Mutating a minibinder against the Lj965 prophage protein

The target is the bacterial Lj965 prophage protein: MADDALTQSDADTLLRMEKVPASADTFHFLGFGGRIEVPLVSRDEREKFSLDINRKRIALTTGYQTRARKVVVLARLDFAAPHRNPDGSEVGVPHLHLYREGYGDKWAFAVPDGILSNPADAWQVLHDFMRYCGVVENPNIVRGLFA

The starting binder, 94 residues long: MENEVVREIYELFEEYQELMKKAENKREVYVLLEMFALRLLDILEERGAEVESLAAVERDGKLYVYLEFYDADENEKIKLKLLLYDYNENRIFQ

This is the structural model for those sequences.
Amino acid sequence: MADDALTQSDADTLLRMEKVPASADTFHFLGFGGRIEVPLVSRDEREKFSLDINRKRIALTTGYQTRARKVVVLARLDFAAPHRNPDGSEVGVPHLHLYREGYGDKWAFAVPDGILSNPADAWQVLHDFMRYCGVVENPNIVRGLFA
Amino acid sequence: MENEVVREIYELFEEYQELMKKAENKREVYVLLEMFALRLLDILEERGAEVESLAAVERDGKLYVYLEFYDADENEKIKLKLLLYDYNENRIFQ
Repeated sequence: MADDALTQSDADTLLRMEKVPASADTFHFLGFGGRIEVPLVSRDEREKFSLDINRKRIALTTGYQTRARKVVVLARLDFAAPHRNPDGSEVGVPHLHLYREGYGDKWAFAVPDGILSNPADAWQVLHDFMRYCGVVENPNIVRGLFA
Repeated sequence: MENEVVREIYELFEEYQELMKKAENKREVYVLLEMFALRLLDILEERGAEVESLAAVERDGKLYVYLEFYDADENEKIKLKLLLYDYNENRIFQ
């Protein structure tokens, strides 16, 4: 999606922007398999976001991301496999993709210290990631019984 | 000719709708939901279908399962909206 480019300043602003639920629906955080998309909106309702959660049964991995303006990935937390950056370097697991102007979400970094309280607990990771992305009011997400 | 994967999914869906009618509380509904999702993924894996989206969402007192998958054998993307349980028609939620 080359036409969806943001300046770095805009992307940084959108990542930090306070986000609240855009839906009264209840979303189930299932213990395996599947992808849910939870709509969020800025407090003034002028910017729209999506919190995406993808739980792969194969490889038993979970991915979390926040998108702005339908398609722009601002941040993605990935537990699946090491990532090779555009400069050829490699980042281990878990890693955090962050939007970089001209690169989209292709750059990944080590997860900053203090962000994840328990990397082994996907439910706790979800909440830590929401805080990292500026979610200030939690959407209605129910923890799956096998999560 | 109907898609065999879809037919299998609907058979499972009907089975779980009947099980849901016997649930005595919300926890039992959630156990059945998780088991339904697990068996759904089993069908898709056995049939070589690639799951693009699987979501369980409660809206207006109804529990929906949304499923999108790609059937590589038929080169076809399939989207299903399955009403698994209606709290409004059951005293459990009252």

All structures and binding effects here are computed, not measured, and may be mistaken.

1. S53G, A56V and V57I change the binder's first strand. Ser53 grazes target Arg35, Ala56 pairs backbones with target His28 and touches Leu30, and Val57 rests on target Asp25 and Phe27. Carrying these mutations, the binder forms a far weaker predicted interaction than the parent sequence, the best design so far. No reliable pose emerges to explain why.

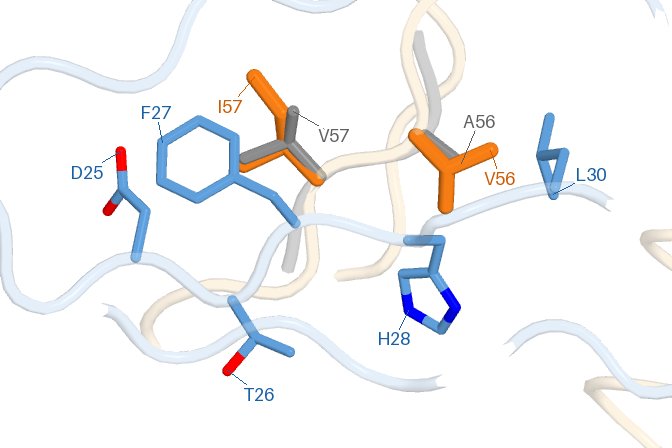
V57I and A56V on the parent's pose near target Phe27, His28 and Leu30, with old side chains gray, new ones orange and target residues blue. These views use one predicted model apiece and draw its polar contacts as dashes; the discussion ignores those that don't recur across predictions.

2. L41W and V57I enlarge Leu41, which meets target Gly33 from the binder's second helix, and Val57, beside target Phe27. Against the parent sequence, predicted binding gives a large advantage to the parent. The variant has no dependable placement, and either larger side chain might crowd the interface.

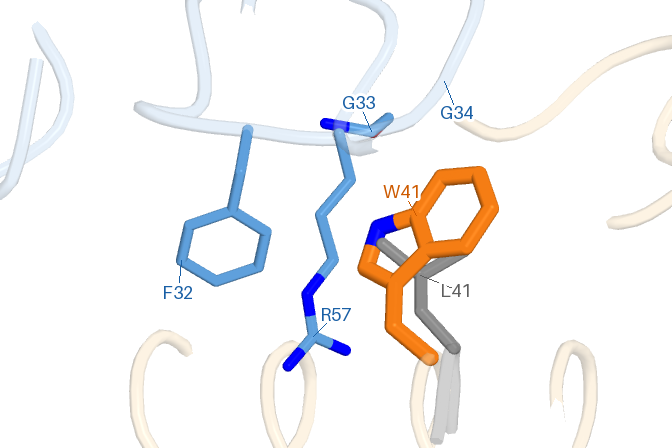
L41W on the parent's pose, near target Phe32, Gly33 and Arg57.

3. M35F and E45Q alter the second helix, where Met35 has no steady target contact and Glu45 forms a salt bridge with target Arg57. This variant should bind far less tightly than the parent sequence. Its pose is uncertain, though losing a charge pair may contribute.

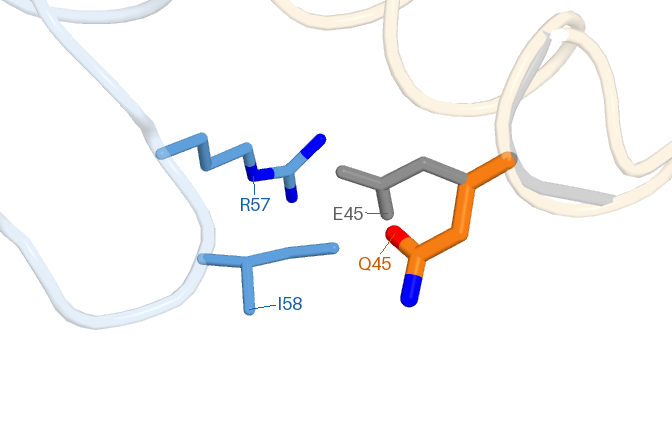
E45Q on the parent's pose, near target Arg57 and Ile58.

4. M35F and E45Q return with A56V, at the alanine facing target His28 and Leu30. The combination is likely beneficial for binding and becomes the parent sequence. Phe35 brushes target Phe146, Gln45 grazes target Arg57, and Val56 keeps the backbone bond and packing with target His28. Only A56V separates this from trial 3, so valine helps here, perhaps because branching near the backbone favors strands. Trial 1 shows that it is not enough in every combination.

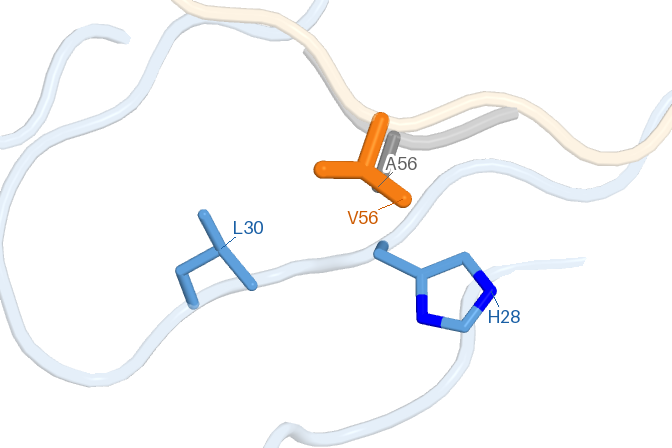
A56V beside target His28 and Leu30.

5. A37S replaces a helix alanine lying against target Phe32, and V56L lengthens the valine on target His28. Put simply, the binder is predicted to stick far less tightly. Ser37 leaves target Phe32 and only skims Leu30, while Leu56 keeps the backbone bond and touches target His28 and Leu30. A hydroxyl may suit this oily patch poorly, or leucine may support the strand less well.

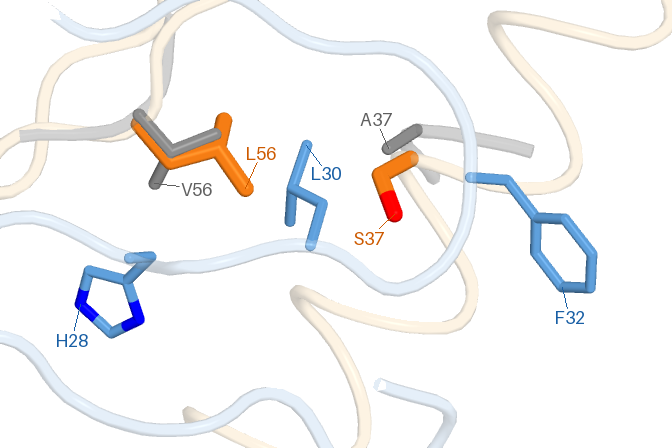
V56L and A37S beside target His28, Leu30 and Phe32.

6. L38W and E58Y introduce aromatic rings. Leu38 leans on target Phe32, while Glu58 pairs backbones with target Thr26 and hydrogen-bonds to His28. With both mutations, the modelled interaction is much weaker than that of the parent sequence. No clear pose results, possibly because the rings are too bulky.

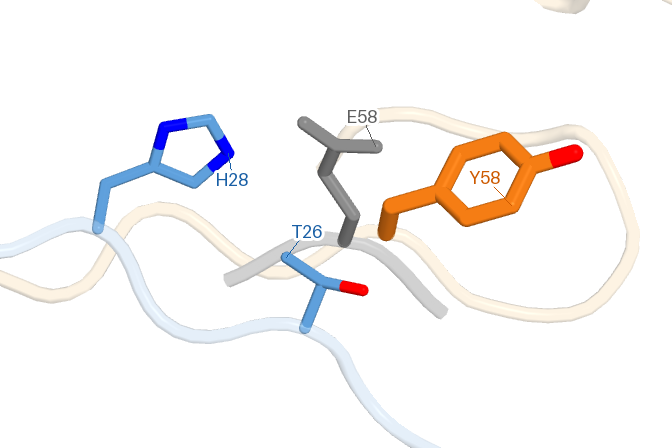
E58Y beside target Thr26 and His28.

7. L41E, L54E and E58Q redistribute charge. Leu41 contacts target Phe32 and Arg57, Leu54 pairs backbones with target Arg35, and Glu58 bonds to target Thr26 and His28. Compared on predicted binding, the parent sequence wins by a wide margin. The new contacts are unresolved, but burying glutamates may cost more than the target's nearby arginines repay.

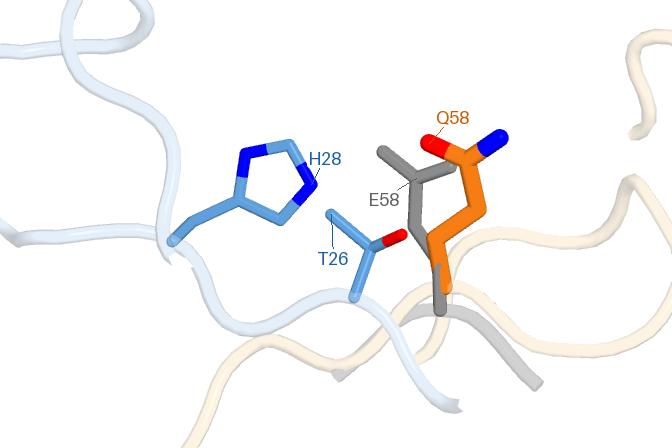
E58Q beside target Thr26 and His28.

8. E34I and E58R remove two acids: helix residue Glu34, against target Gly144 and Leu145, and Glu58, bonded to target His28. The variant should bind much more loosely than the parent sequence. It cannot be placed reliably, and either acid could be supplying a useful hydrogen bond acceptor.

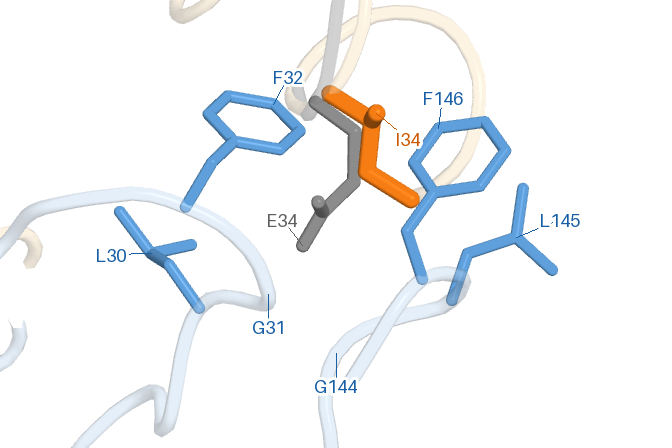
E34I on the parent's pose, near target Gly144, Leu145 and Phe146.

9. L33Q and L54Q make two leucines polar. Leu33 sits against target His28, and Leu54 shares a backbone bond with target Arg35. Relative to the parent sequence, the pair is likely very detrimental to binding. With no trustworthy pose, lost hydrophobic packing is only a plausible explanation.

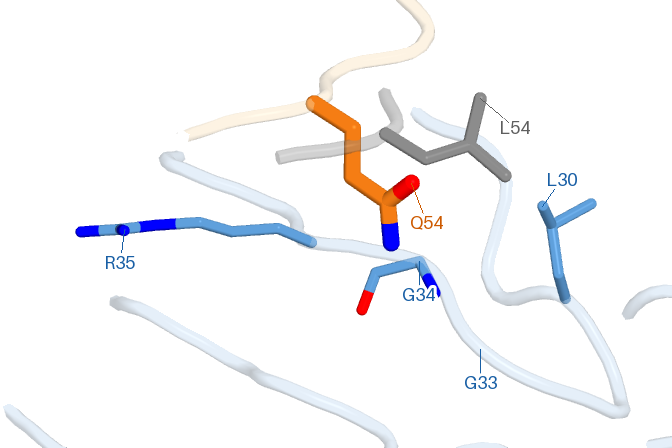
L54Q on the parent's pose, near target Leu30, Gly34 and Arg35.

10. E34D shortens the acid beside target Gly144 and Leu145, and E52Y replaces a strand glutamate with no lasting target contact. In short, the binder is expected to stick more tightly, and both mutations join the parent sequence. Asp34 keeps those contacts, adds target Phe146 and hydrogen-bonds to the Leu145 backbone. Tyr52 only brushes target Arg35, and binder Leu38 loses target Phe32. The shorter acid may fit this loop better, though its effect is not isolated.

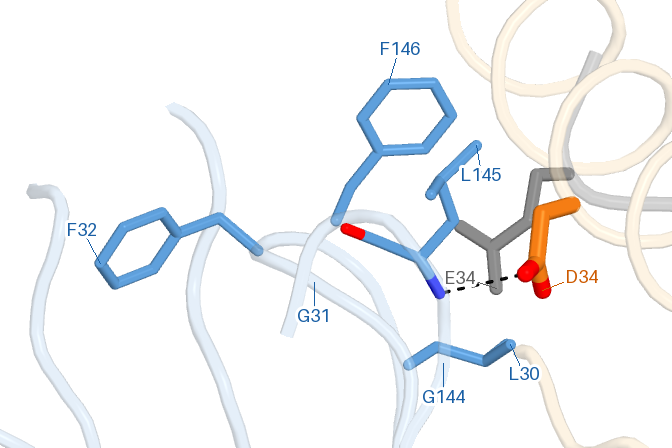
E34D beside target Gly144, Leu145 and Phe146.

11. V56L, R59K and L63I preserve side-chain character while changing shape. Val56 touches target His28 and Leu30, Arg59 forms a salt bridge with target Asp25, and Leu63 reaches target His28 from the second strand. Carrying all three, the binder has a far weaker computed interaction than the parent sequence. No convincing pose appears, but a second setback involving V56L suggests that shape matters there.

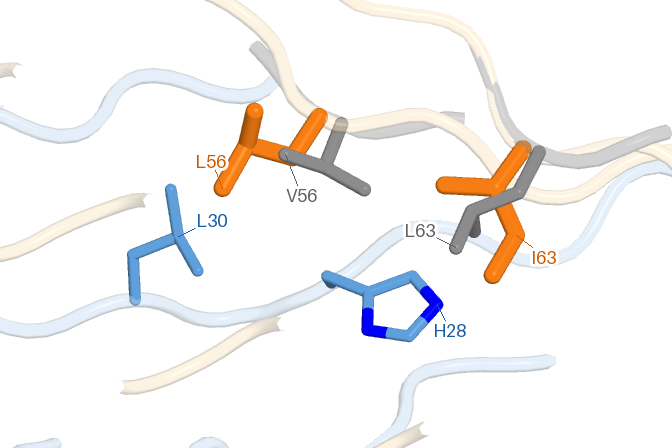
V56L and L63I on the parent's pose, near target His28 and Leu30.

12. L41R, L54R and L63R replace leucines that touch the target at Gly33 and Arg57, at Leu30 and Arg35, and at His28, respectively. Variant versus parent sequence: a large predicted binding advantage to the parent. The geometry is uncertain, but the added positive charges could disrupt packing and repel the target's arginines.

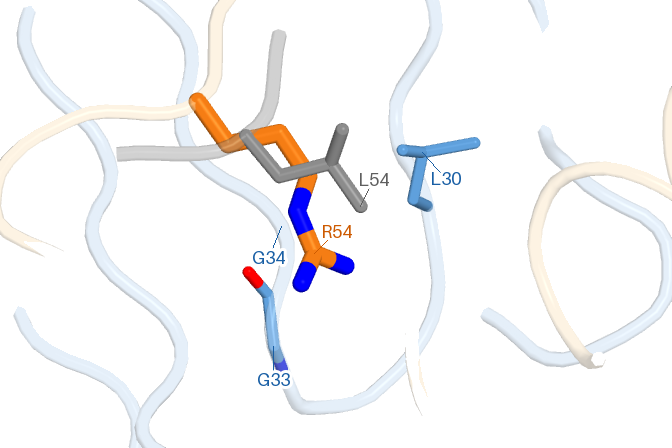
L54R on the parent's pose, near target Leu30, Gly33 and Gly34.

13. D34E, Y52M and L54I alter Asp34, bonded to the target's Leu145 backbone, Tyr52, grazing target Arg35, and Leu54, against target Leu30. The variant should bind far less tightly than the parent sequence. Glu34 still touches the loop but lacks the hydrogen bond, Met52 makes no steady contact, and Ile54 shifts its packing to target Phe32. Binder Ala37 also gains that contact, while binder Phe35 loses target Phe146. A poorer fit at the loop may be responsible.

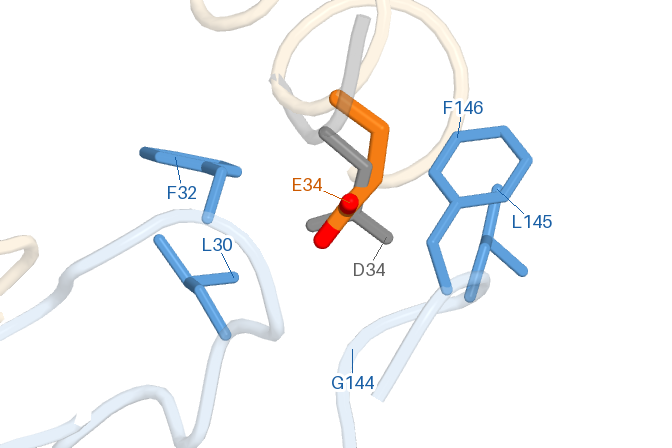
D34E beside target Gly144, Leu145 and Phe146.

14. F35H, A55K and E58Y span helix and strand. Phe35 lies against target Leu145 and Phe146, Ala55 skims target Arg35, and Glu58 pairs with target Thr26. The set is likely to harm binding greatly relative to the parent sequence. No firm pose identifies the cause, though histidine offers less oily surface and lysine might repel target Arg35.

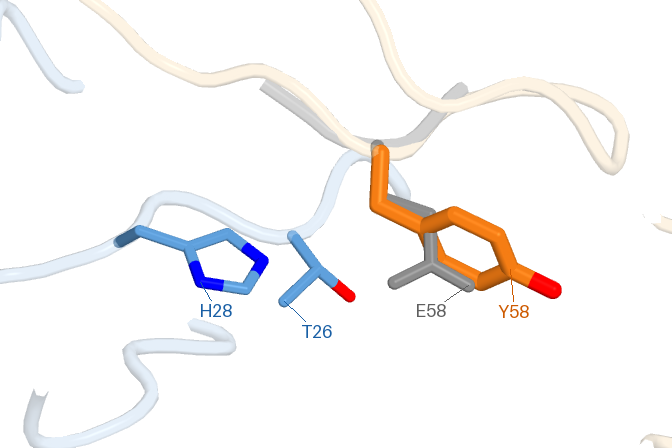
E58Y on the parent's pose, near target Thr26 and His28.

15. V6A and L44A trim residues in the first and second helices that lack steady target contacts, while A55S adds a hydroxyl where alanine grazes target Arg35. Put simply, the binder is predicted to hold on more tightly, and all three mutations carry forward. Ser55 hydrogen-bonds to the target's Arg35 backbone, and neither new alanine engages the target. That bond is the likeliest explanation, although the alanines could act indirectly.

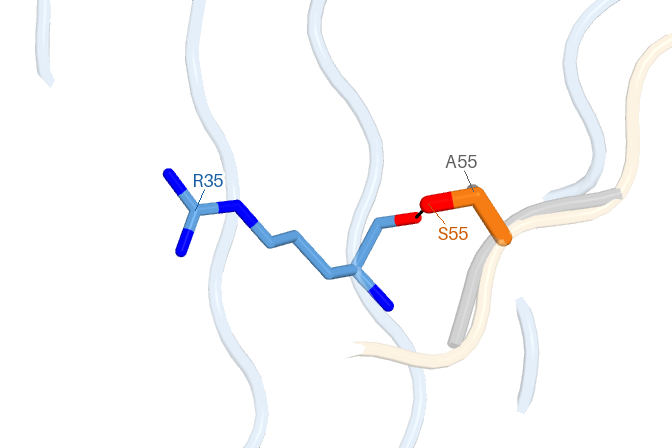
A55S beside target Arg35.

16. D34A removes the acid bonded to target Leu145, A44L restores a leucine at a site without steady target contact, and V57I enlarges the valine on target Asp25 and Phe27. With these mutations, the predicted interaction is far weaker than that of the parent sequence. The pose is unresolved. Losing Asp34's hydrogen bond is one suspect, and V57I, present in trials 1 and 2 as well, is another.

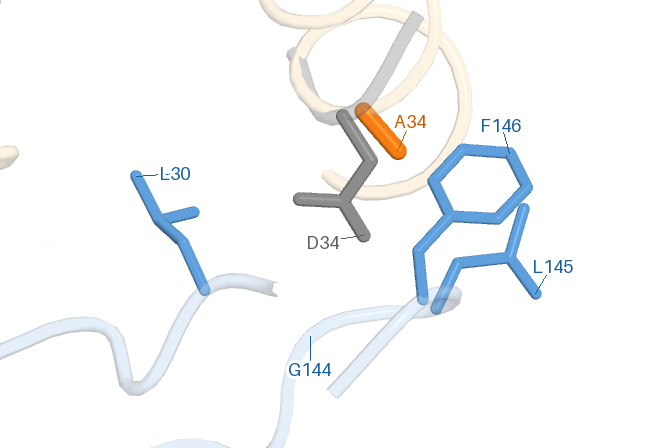
D34A on the parent's pose, near target Gly144, Leu145 and Phe146.

17. L54V, S55N and E58S change the first strand, where Leu54 touches target Leu30, Ser55 bonds to target Arg35, and Glu58 lies against target Thr26 and His28. Set against the variant, the parent sequence keeps a large advantage in predicted binding. Val54 adds a backbone bond to target Gly33, and binder Ser53 now touches target Arg35. However, Asn55 trades its hydrogen bond for simple contact, and Ser58 keeps its bonds but loses the packing. Those losses may outweigh the gains.

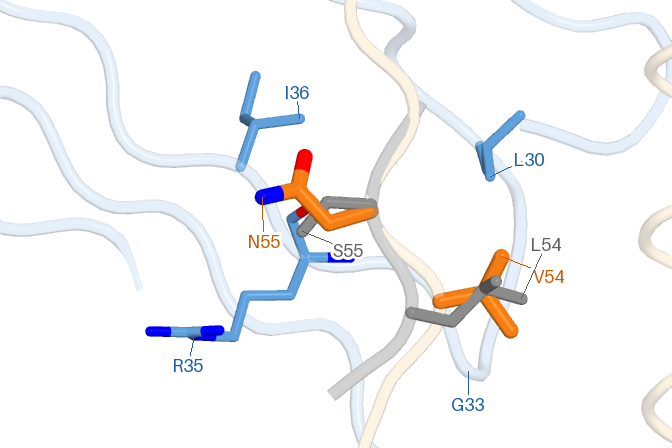
L54V and S55N beside target Leu30, Gly33 and Arg35.

The best design comes from trial 15 and carries V6A, E34D, M35F, L44A, E45Q, E52Y, A55S and A56V. Its interface is confidently modelled, and it is predicted to bind far better than the starting binder.

The final sequence: MENEVAREIYELFEEYQELMKKAENKREVYVLLDFFALRLLDIAQERGAEVYSLSVVERDGKLYVYLEFYDADENEKIKLKLLLYDYNENRIFQ

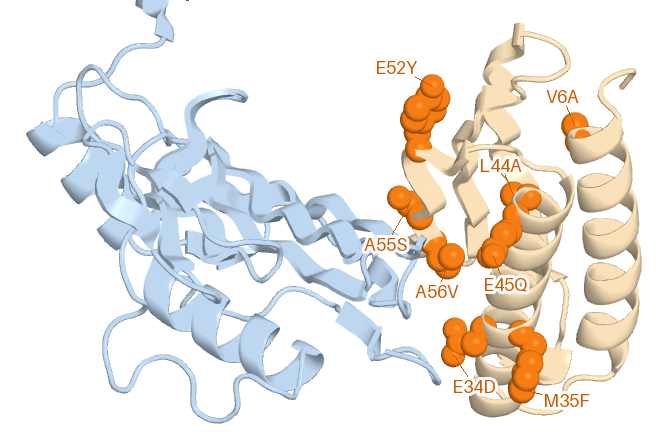
The final complex, with the target pale blue, the binder pale orange and side chains that differ from the start as orange spheres.

The predictions favor a binder strand whose backbone pairs with target Arg35, His28 and Thr26 through positions 54, 56 and 58. The preferred side chains are leucine at 54 for target Leu30, serine at 55 for the target's Arg35 backbone, compact valines at 56 and 57, glutamate at 58 for target His28, and arginine at 59 for target Asp25.

They also favor a helix that offers a short acid, Asp34, to the target's Leu145 backbone, with hydrophobic Phe35 and Leu38 against target Phe146. Binder Tyr30, Leu33 and the second strand's Leu63 surround target His28, while binder Leu41, Asp42 and Gln45 meet target Arg57 with packing, a salt bridge and hydrogen bonds.

The predictions disfavor variants with charged or polar replacements for the interface leucines, residues larger than valine at 56 or 57, or substitutions for Asp34 or Glu58. Because those mutations come in combinations, these warnings apply less certainly to any one alone.